Interviewer: The target is a Neisseria protein containing a CdiI immunity domain: MKKDFIVYGQEQRDIVAGGISAVAAVLLEGSEESKRSLLFCLDYYLDPYYGCLHPDSDGIFILLQQCFLTEPSSEVRADIMQLLSDYCDCPLDVLRRYLPDVPKEWREDVLRLLAEP

The starting design is a 68-residue minibinder: REFVFPSARPYRRFQAFRRAFRREGPEEAVRELRELLRGMEDPEEREFVLDAAREYLAINGYDFEELR

Modelled complex:
């Protein structure tokens, strides 16, 4: 039976503290489990009401859009989309510019996200 | 501190609660929380979401019992 749970700890917190370069290394080259744990950790650091908003959050939102375009896992893509939908209220310029590169099964969801205020 | 959710479903419901808080405020968030909890059949998952939401409200200076 597959366990459906998300875990992160000090390792993920240290990656986030290492800045965008460290985050990108995991999100572009890491295992699906590593990516999902880091994205779960980012849910804490991208929510301004947890009081720990990452100082480079705008850069992380740009990175998340870039990672979405190349990510092979639909589950990791879904995690990225959830973070963008929940926290990013700036123009999603990467997804807007590269909309033709968005996988077809995700285009309706991305268009809906781009249409939000 | 280490966050462990028993599955993705309670986590997504907790995210929905936080979205309501950010967009509509604490009173609407508690109303949304009641709807989310009513739709959950697993008591362990309900308790987890409730505890997480109570902590989130407390971090922001709100008492769940006063708002419910």
């Amino acid at each position: 039976m597959k366990k459906d749970f998300i875990v992160y700890g000090q390792e993920q917190r240290d990656i986030v503290a290492g800045g965008i370069s460290a985050v990108a290394a995991v999100l572009l080259e890491g295992s699906e489990e590593s990516k999902r744990s880091l994205l779960f950790c980012l849910d804490y650091y991208l929510d301004p009401y947890y009081g720990c908003l990452h100082p480079d959050s705008d850069g992380i939102f740009i990175l998340l859009q870039q990672c979405f375009l190349t990510e092979p896992s639909s589950e990791v893509r879904a995690d990225i989309m959830q973070l963008l939908s929940d926290y990013c209220d700036c123009p999603l310029d990467v997804l807007r510019r590269y909309l033709p590169d968005v996988p077809k099964e995700w285009r309706e969801d991305v268009l809906r996200l781009l249409a939000e205020p | 501190r280490e966050f462990v959710f028993p599955s993705a479903r309670p986590y997504r419901r907790f995210q929905a609660f936080r979205r309501a808080f950010r967009r509509e405020g604490p009173e609407e968030a508690v109303r949304e929380l009641r709807e989310l909890l009513r739709g959950m059949e697993d008591p362990e998952e309900r308790e987890f979401v409730l505890d997480a939401a109570r902590e989130y409200l407390a971090i922001n200076g709100y008492d769940f019992e006063e708002l419910r």

Where do they meet?

Designer: The binder's strand lies against target V7, Y8 and F40. Its first helix faces the target's acidic D43, D47 and D86, and its third covers target Y49 and Y50. These structures are predicted, and every binding verdict is computed from them, not measured.

Interviewer: Would you keep or drop a variant with F3→Y in the strand and R18→K in the first helix?

Designer: Keep it; predicted binding improves, making it the running best. Binder Y3 loses phenylalanine's contact with target Y44 but adds a backbone hydrogen bond to Y8. Lysine retains arginine's salt bridges to target D43 and D47 and hydrogen bond to Y87, giving up Y50. Binder Q15 gains hydrogen bonds to target D43 and Y87. Either change could be responsible.

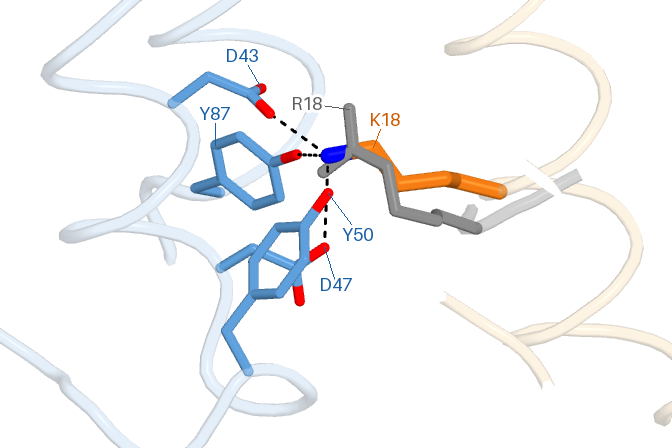
R18→K beside target D43, D47, Y50 and Y87, with the old side chain gray, the new one orange and target residues blue. Here and below, any dashes link polar atoms that lie close in one sampled model; the text goes by what most predictions agree on, which may be fewer bonds.

Interviewer: Hypothetically, would R1→G at the N-terminus with K18→R make binding worse or better?

Designer: Worse, by prediction. Glycine preserves the backbone hydrogen bond to target R13. Arginine regains target Y50, but binder Q15 loses its new hydrogen bonds, so the larger group may disturb its neighbor.

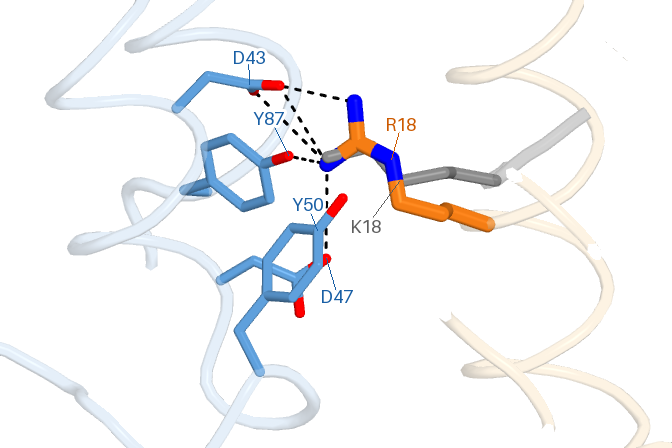
K18→R beside target D43, D47, Y50 and Y87.

Interviewer: Is binding lower or higher after F5→M, Y11→L, K18→R and L36→I?

Designer: Predicted to be much lower. In the running best, binder F5 on the strand and Y11 on the first helix both touch target F40, while binder L36 in the second helix has no stable partner. This variant cannot be placed reliably, so its contacts offer no explanation.

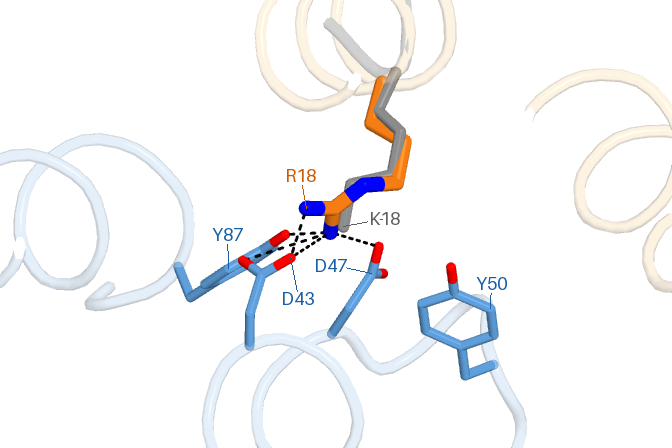
K18→R with target D43, D47, Y50 and Y87.

Interviewer: Keep or drop E44→Y with N60→W, both in the third helix?

Designer: Drop it; modelled binding suffers. Tryptophan contacts target Y49 as asparagine does, backbone hydrogen bond included. Uncharged tyrosine cannot replace glutamate's salt bridge to target K3, which seems the likelier cost.

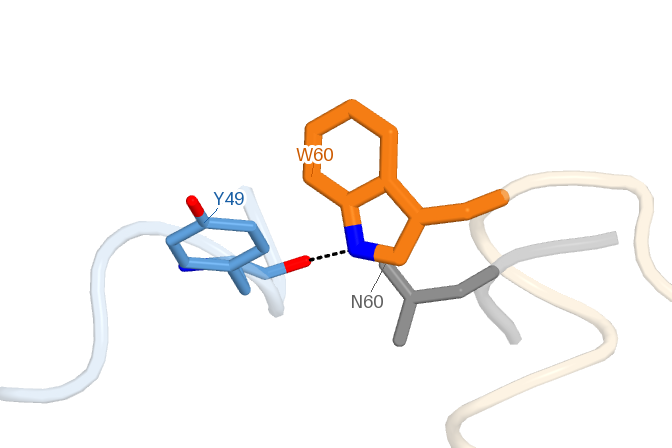
N60→W beside target Y49.

Interviewer: Would V4→A in the strand make binding worse or better?

Designer: Neither, in the prediction. Valine rests against target V7 and alanine against target F5, suggesting a small side chain suffices. The running best keeps valine.

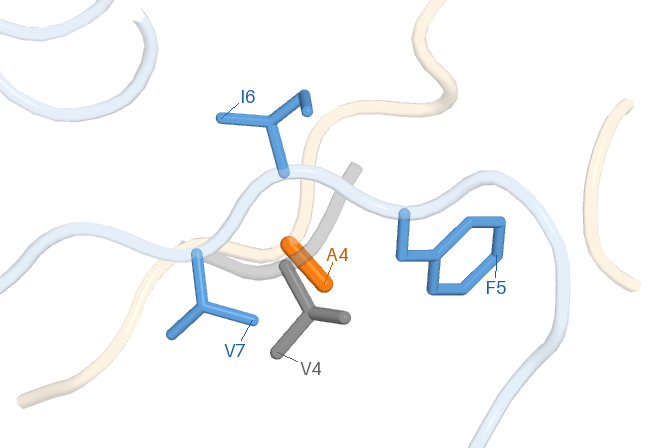
V4→A beside target F5, I6 and V7.

Interviewer: Is binding lower or higher after R1→Q?

Designer: Essentially the same, as computed, so arginine stays. The backbone hydrogen bond to target R13 fades to a glancing contact. Gains elsewhere, including a salt bridge from binder R22 to target D47, may compensate.

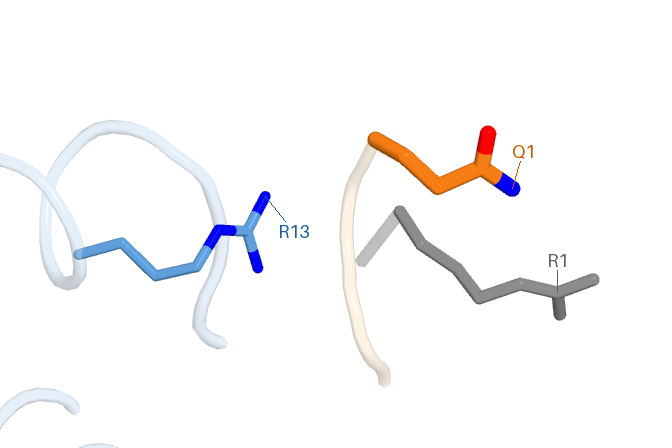
R1→Q beside target R13.

Interviewer: Would you keep or drop Y11→M with R22→F, both in the first helix?

Designer: Drop it; predicted binding suffers badly. In the running best, Y11 touches target F40 and hydrogen-bonds to D43, while binder R22 pairs with target D86. The replacements remove a hydroxyl and a positive charge facing an acidic surface. That may matter, but there is no trustworthy complex to inspect.

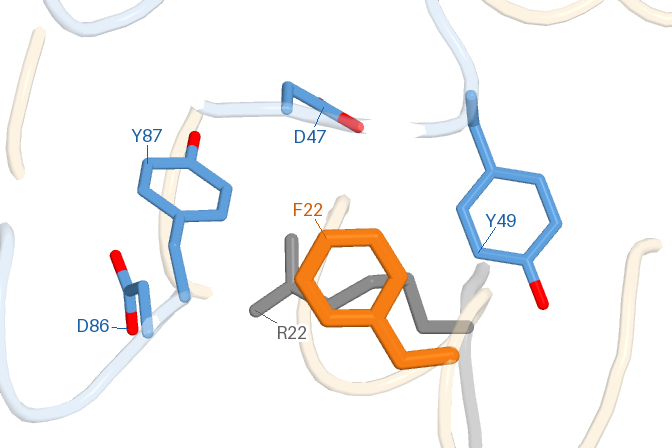
R22→F beside target D47, Y49, D86 and Y87.

Interviewer: Would A8→T, Y11→L, K18→R and A20→V, all in that helix, make binding worse or better?

Designer: Worse, the prediction says. Threonine touches target I6, and position 20 still lacks a partner. Leucine holds target F40 but cannot supply tyrosine's hydrogen bond to D43. Arginine reaches target Y50, while binder Q15 again loses its bond to target Y87. These polar losses may outweigh the added packing.

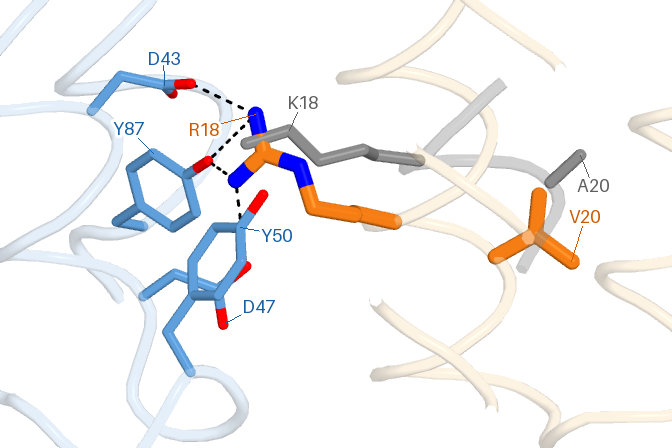
K18→R and A20→V with target D43, D47, Y50 and Y87.

Interviewer: Is binding lower or higher after E2→N, V4→A, A8→T and F48→A?

Designer: Much higher by prediction, and this becomes the running best. Where alanine only grazes target R36, threonine hydrogen-bonds to it. Binder A4 touches target F5 as well as V7. Binder Y3, Y11 and R22 gain target F40, I6 and D47, respectively. Position 2 remains peripheral, and 48, in the third helix, has no lasting target contact. The strand may sit more snugly, but no single change can claim the gain.

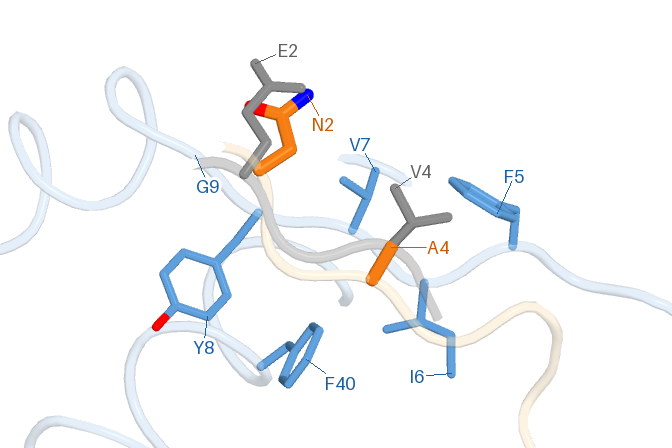
V4→A and E2→N with target F5, I6, V7, Y8, G9 and F40.

Interviewer: Keep or drop F5→L with Y11→L?

Designer: Drop it; expected binding falls sharply. Binder L5 preserves the backbone bond to target I6 and contact with F40, but binder L11 loses tyrosine's hold on both. Binder Y3 also leaves target F40, and binder R22 leaves target D86. Two leucines may fill this patch less well than two rings.

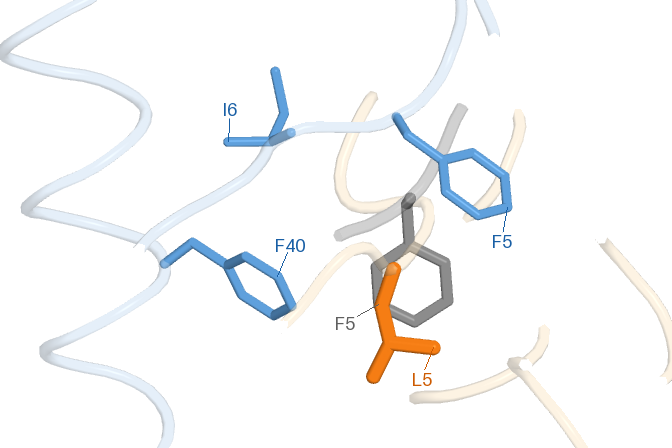
Binder F5→L beside target F5, I6 and F40.

Interviewer: Hypothetically, is binding worse or better with Y3→F in the strand and R12→K in the first helix?

Designer: Far worse, as modelled. Phenylalanine keeps target Y8 but loses F40. Lysine trades arginine's salt bridge to target D79 and contact with A78 for a hydrogen bond to Q82. Binder T8 also loses its bond to target R36. Arginine's reach may matter, though the changes aren't separated.

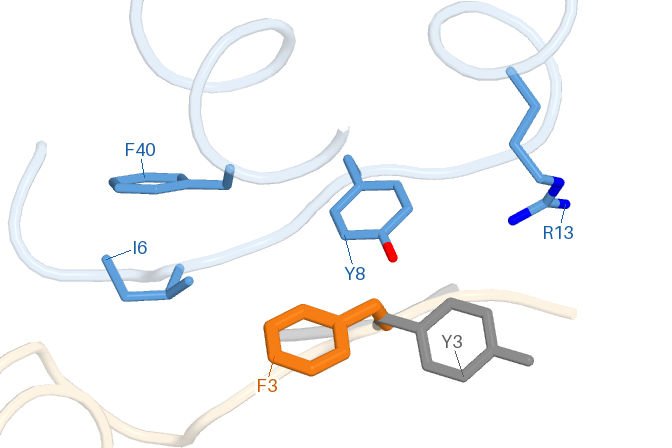
Y3→F beside target I6, Y8, R13 and F40.

Interviewer: Is binding lower or higher after Y11→I alone?

Designer: Much lower, by prediction. Isoleucine still touches target I6 and F40, but binder T8 loses its bond to target R36, and binder R12 leaves target A78. A side chain that branches close to the backbone may shift this helix.

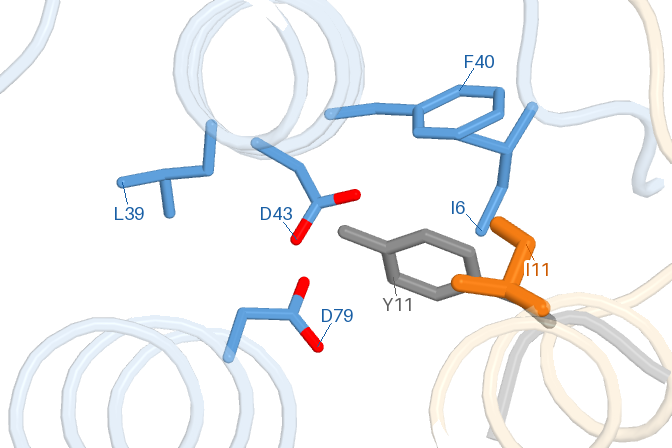
Y11→I beside target I6, L39, F40, D43 and D79.

Interviewer: Would you keep or drop Y3→I with P6→V, in the loop after the strand?

Designer: Drop it; computed binding suffers greatly. Isoleucine still touches target Y8 but loses the backbone bond to it and the contact with F40. Position 6 only skims the target either way. Binder F5 also leaves target F40, and binder T8 loses target R36, suggesting the strand and its turn sit differently.

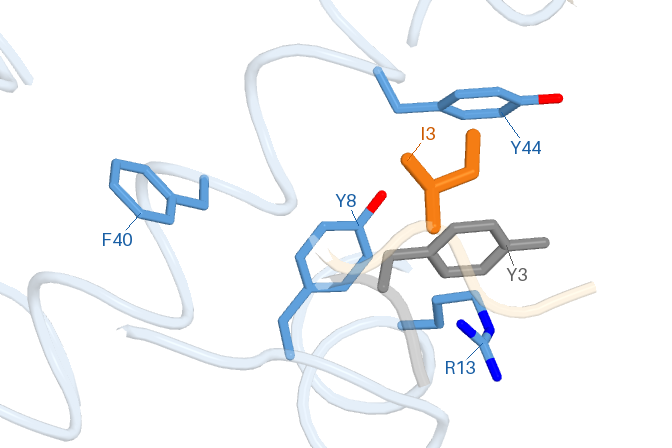
Y3→I beside target Y8, R13, F40 and Y44.

Interviewer: Would R1→Q, F5→M, Y11→L and K18→R make binding worse or better?

Designer: Far worse, in the prediction. Glutamine makes a backbone bond to target R13, methionine keeps phenylalanine's contacts, and arginine adds target Y50. But leucine loses target I6, and binder R22 loses its salt bridges to target D47 and D86. Some of the cost may thus arise away from the changed residues.

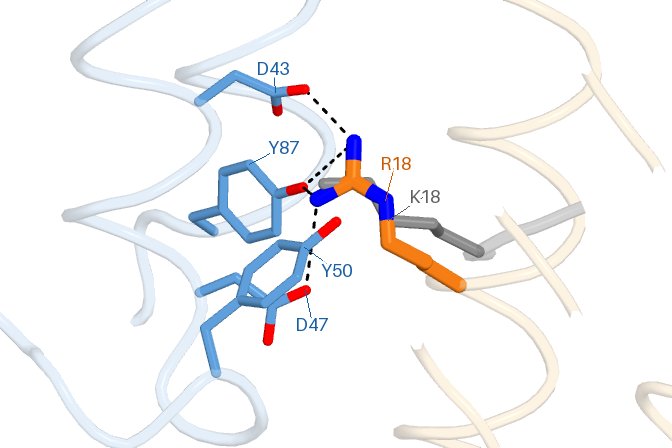
K18→R near target D43, D47, Y50 and Y87.

Interviewer: Is binding lower or higher after P10→A in the first helix?

Designer: Higher, as predicted, so it joins the running best. Neither residue has a stable target contact, so contacts don't explain it. Proline lacks the backbone NH used in helical hydrogen bonds, and alanine may steady the helix.

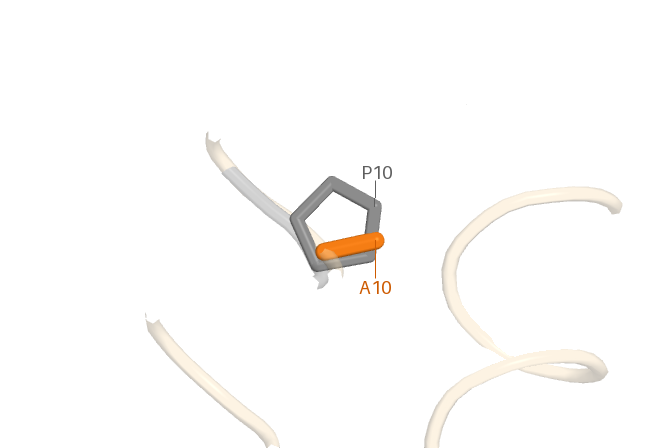
P10→A, with no target residue close enough to draw.

Interviewer: Keep or drop R1→Q with Y11→L?

Designer: Either way; predicted binding hardly shifts, and the running best stands. Position 1 keeps its backbone bond to target R13. Leucine touches target I6 and F40, where tyrosine now touches only F40. Earlier losses with leucine may reflect the accompanying changes, or binder A10 may make it easier to accommodate.

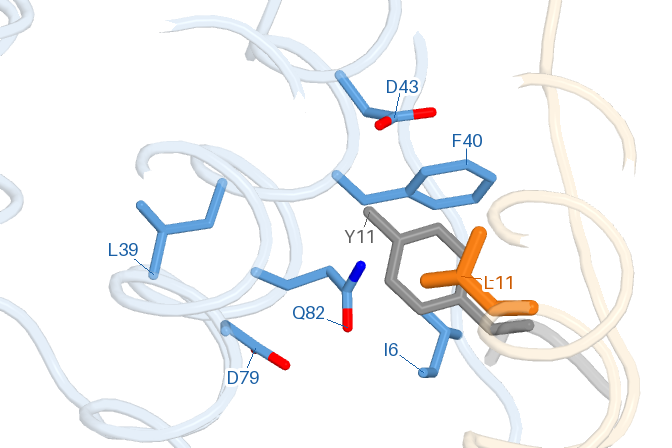
Y11→L beside target I6, L39, F40, D43, D79 and Q82.

Interviewer: Would N2→I, Y3→I, K18→R and N60→T make binding worse or better?

Designer: Neither, as modelled, so none is adopted. Position 2 stays peripheral. Here binder I3 preserves the backbone bond to target Y8 and contact with F40, and arginine matches lysine's contacts. Threonine touches target Y49 without asparagine's hydrogen bond. Binder R22 loses target D47, while binder Y11 gains a bond to target D43, so gains and losses may cancel.

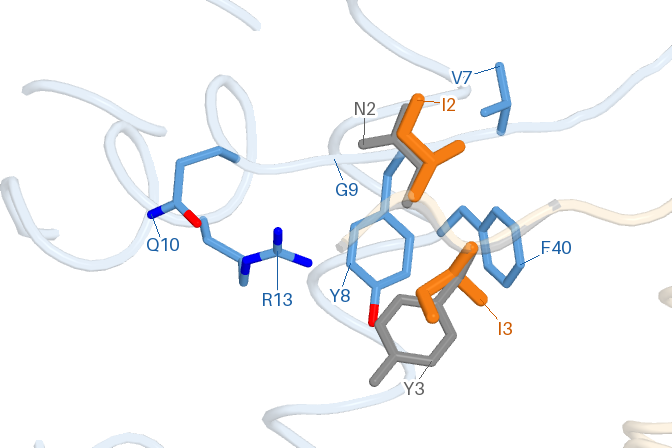
Y3→I and N2→I with target V7, Y8, G9, Q10, R13 and F40.

Interviewer: Which design is best overall?

Designer: The one carrying E2→N, F3→Y, V4→A, A8→T, P10→A, R18→K and F48→A. It is predicted to bind far better than the start, with a confidently modelled interface: RNYAFPSTRAYRRFQAFKRAFRREGPEEAVRELRELLRGMEDPEEREAVLDAAREYLAINGYDFEELR

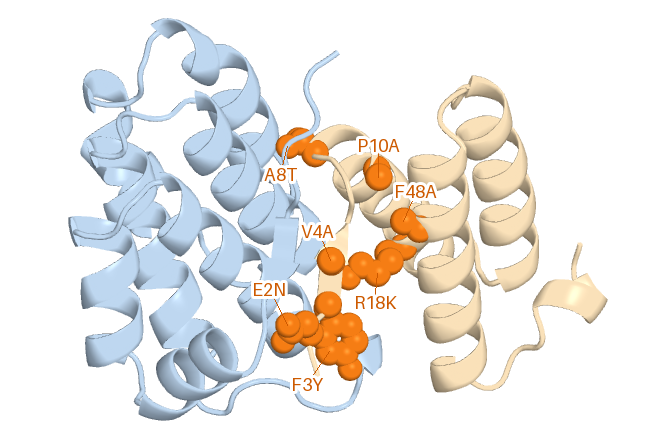
The final complex, with the target pale blue, the binder pale orange and side chains that differ from the start as orange spheres.

Interviewer: What does this target want from a binder?

Designer: The predictions favor a strand whose positions 3 and 5 pair with the backbone of target Y8 and I6, with binder Y3, F5 and Y11 gathered around target F40. Alanine suffices at 4. Isoleucine at 3 and leucine at 11 are each tolerated in only one setting, so the rings look safer.

Along the first helix, they favor alanine over proline at 10, threonine at 8 for target D4 and R36, and glutamine at 15 for target D43 and Y87. Positive side chains meet the target's acids: arginine at 12 for D79, lysine at 18 for D43 and D47, and arginines at 19 and 22 for D86. Binder D42 and E44 offer negative charge to target K3, while binder F21, Y56, I59 and N60 cover target Y49 and Y50.

The predictions argue against isoleucine at 11 and against replacing the rings at 5 and 11 together. Replacing binder P6, R12, R22 or E44 also looks risky, though that evidence comes only from combined changes.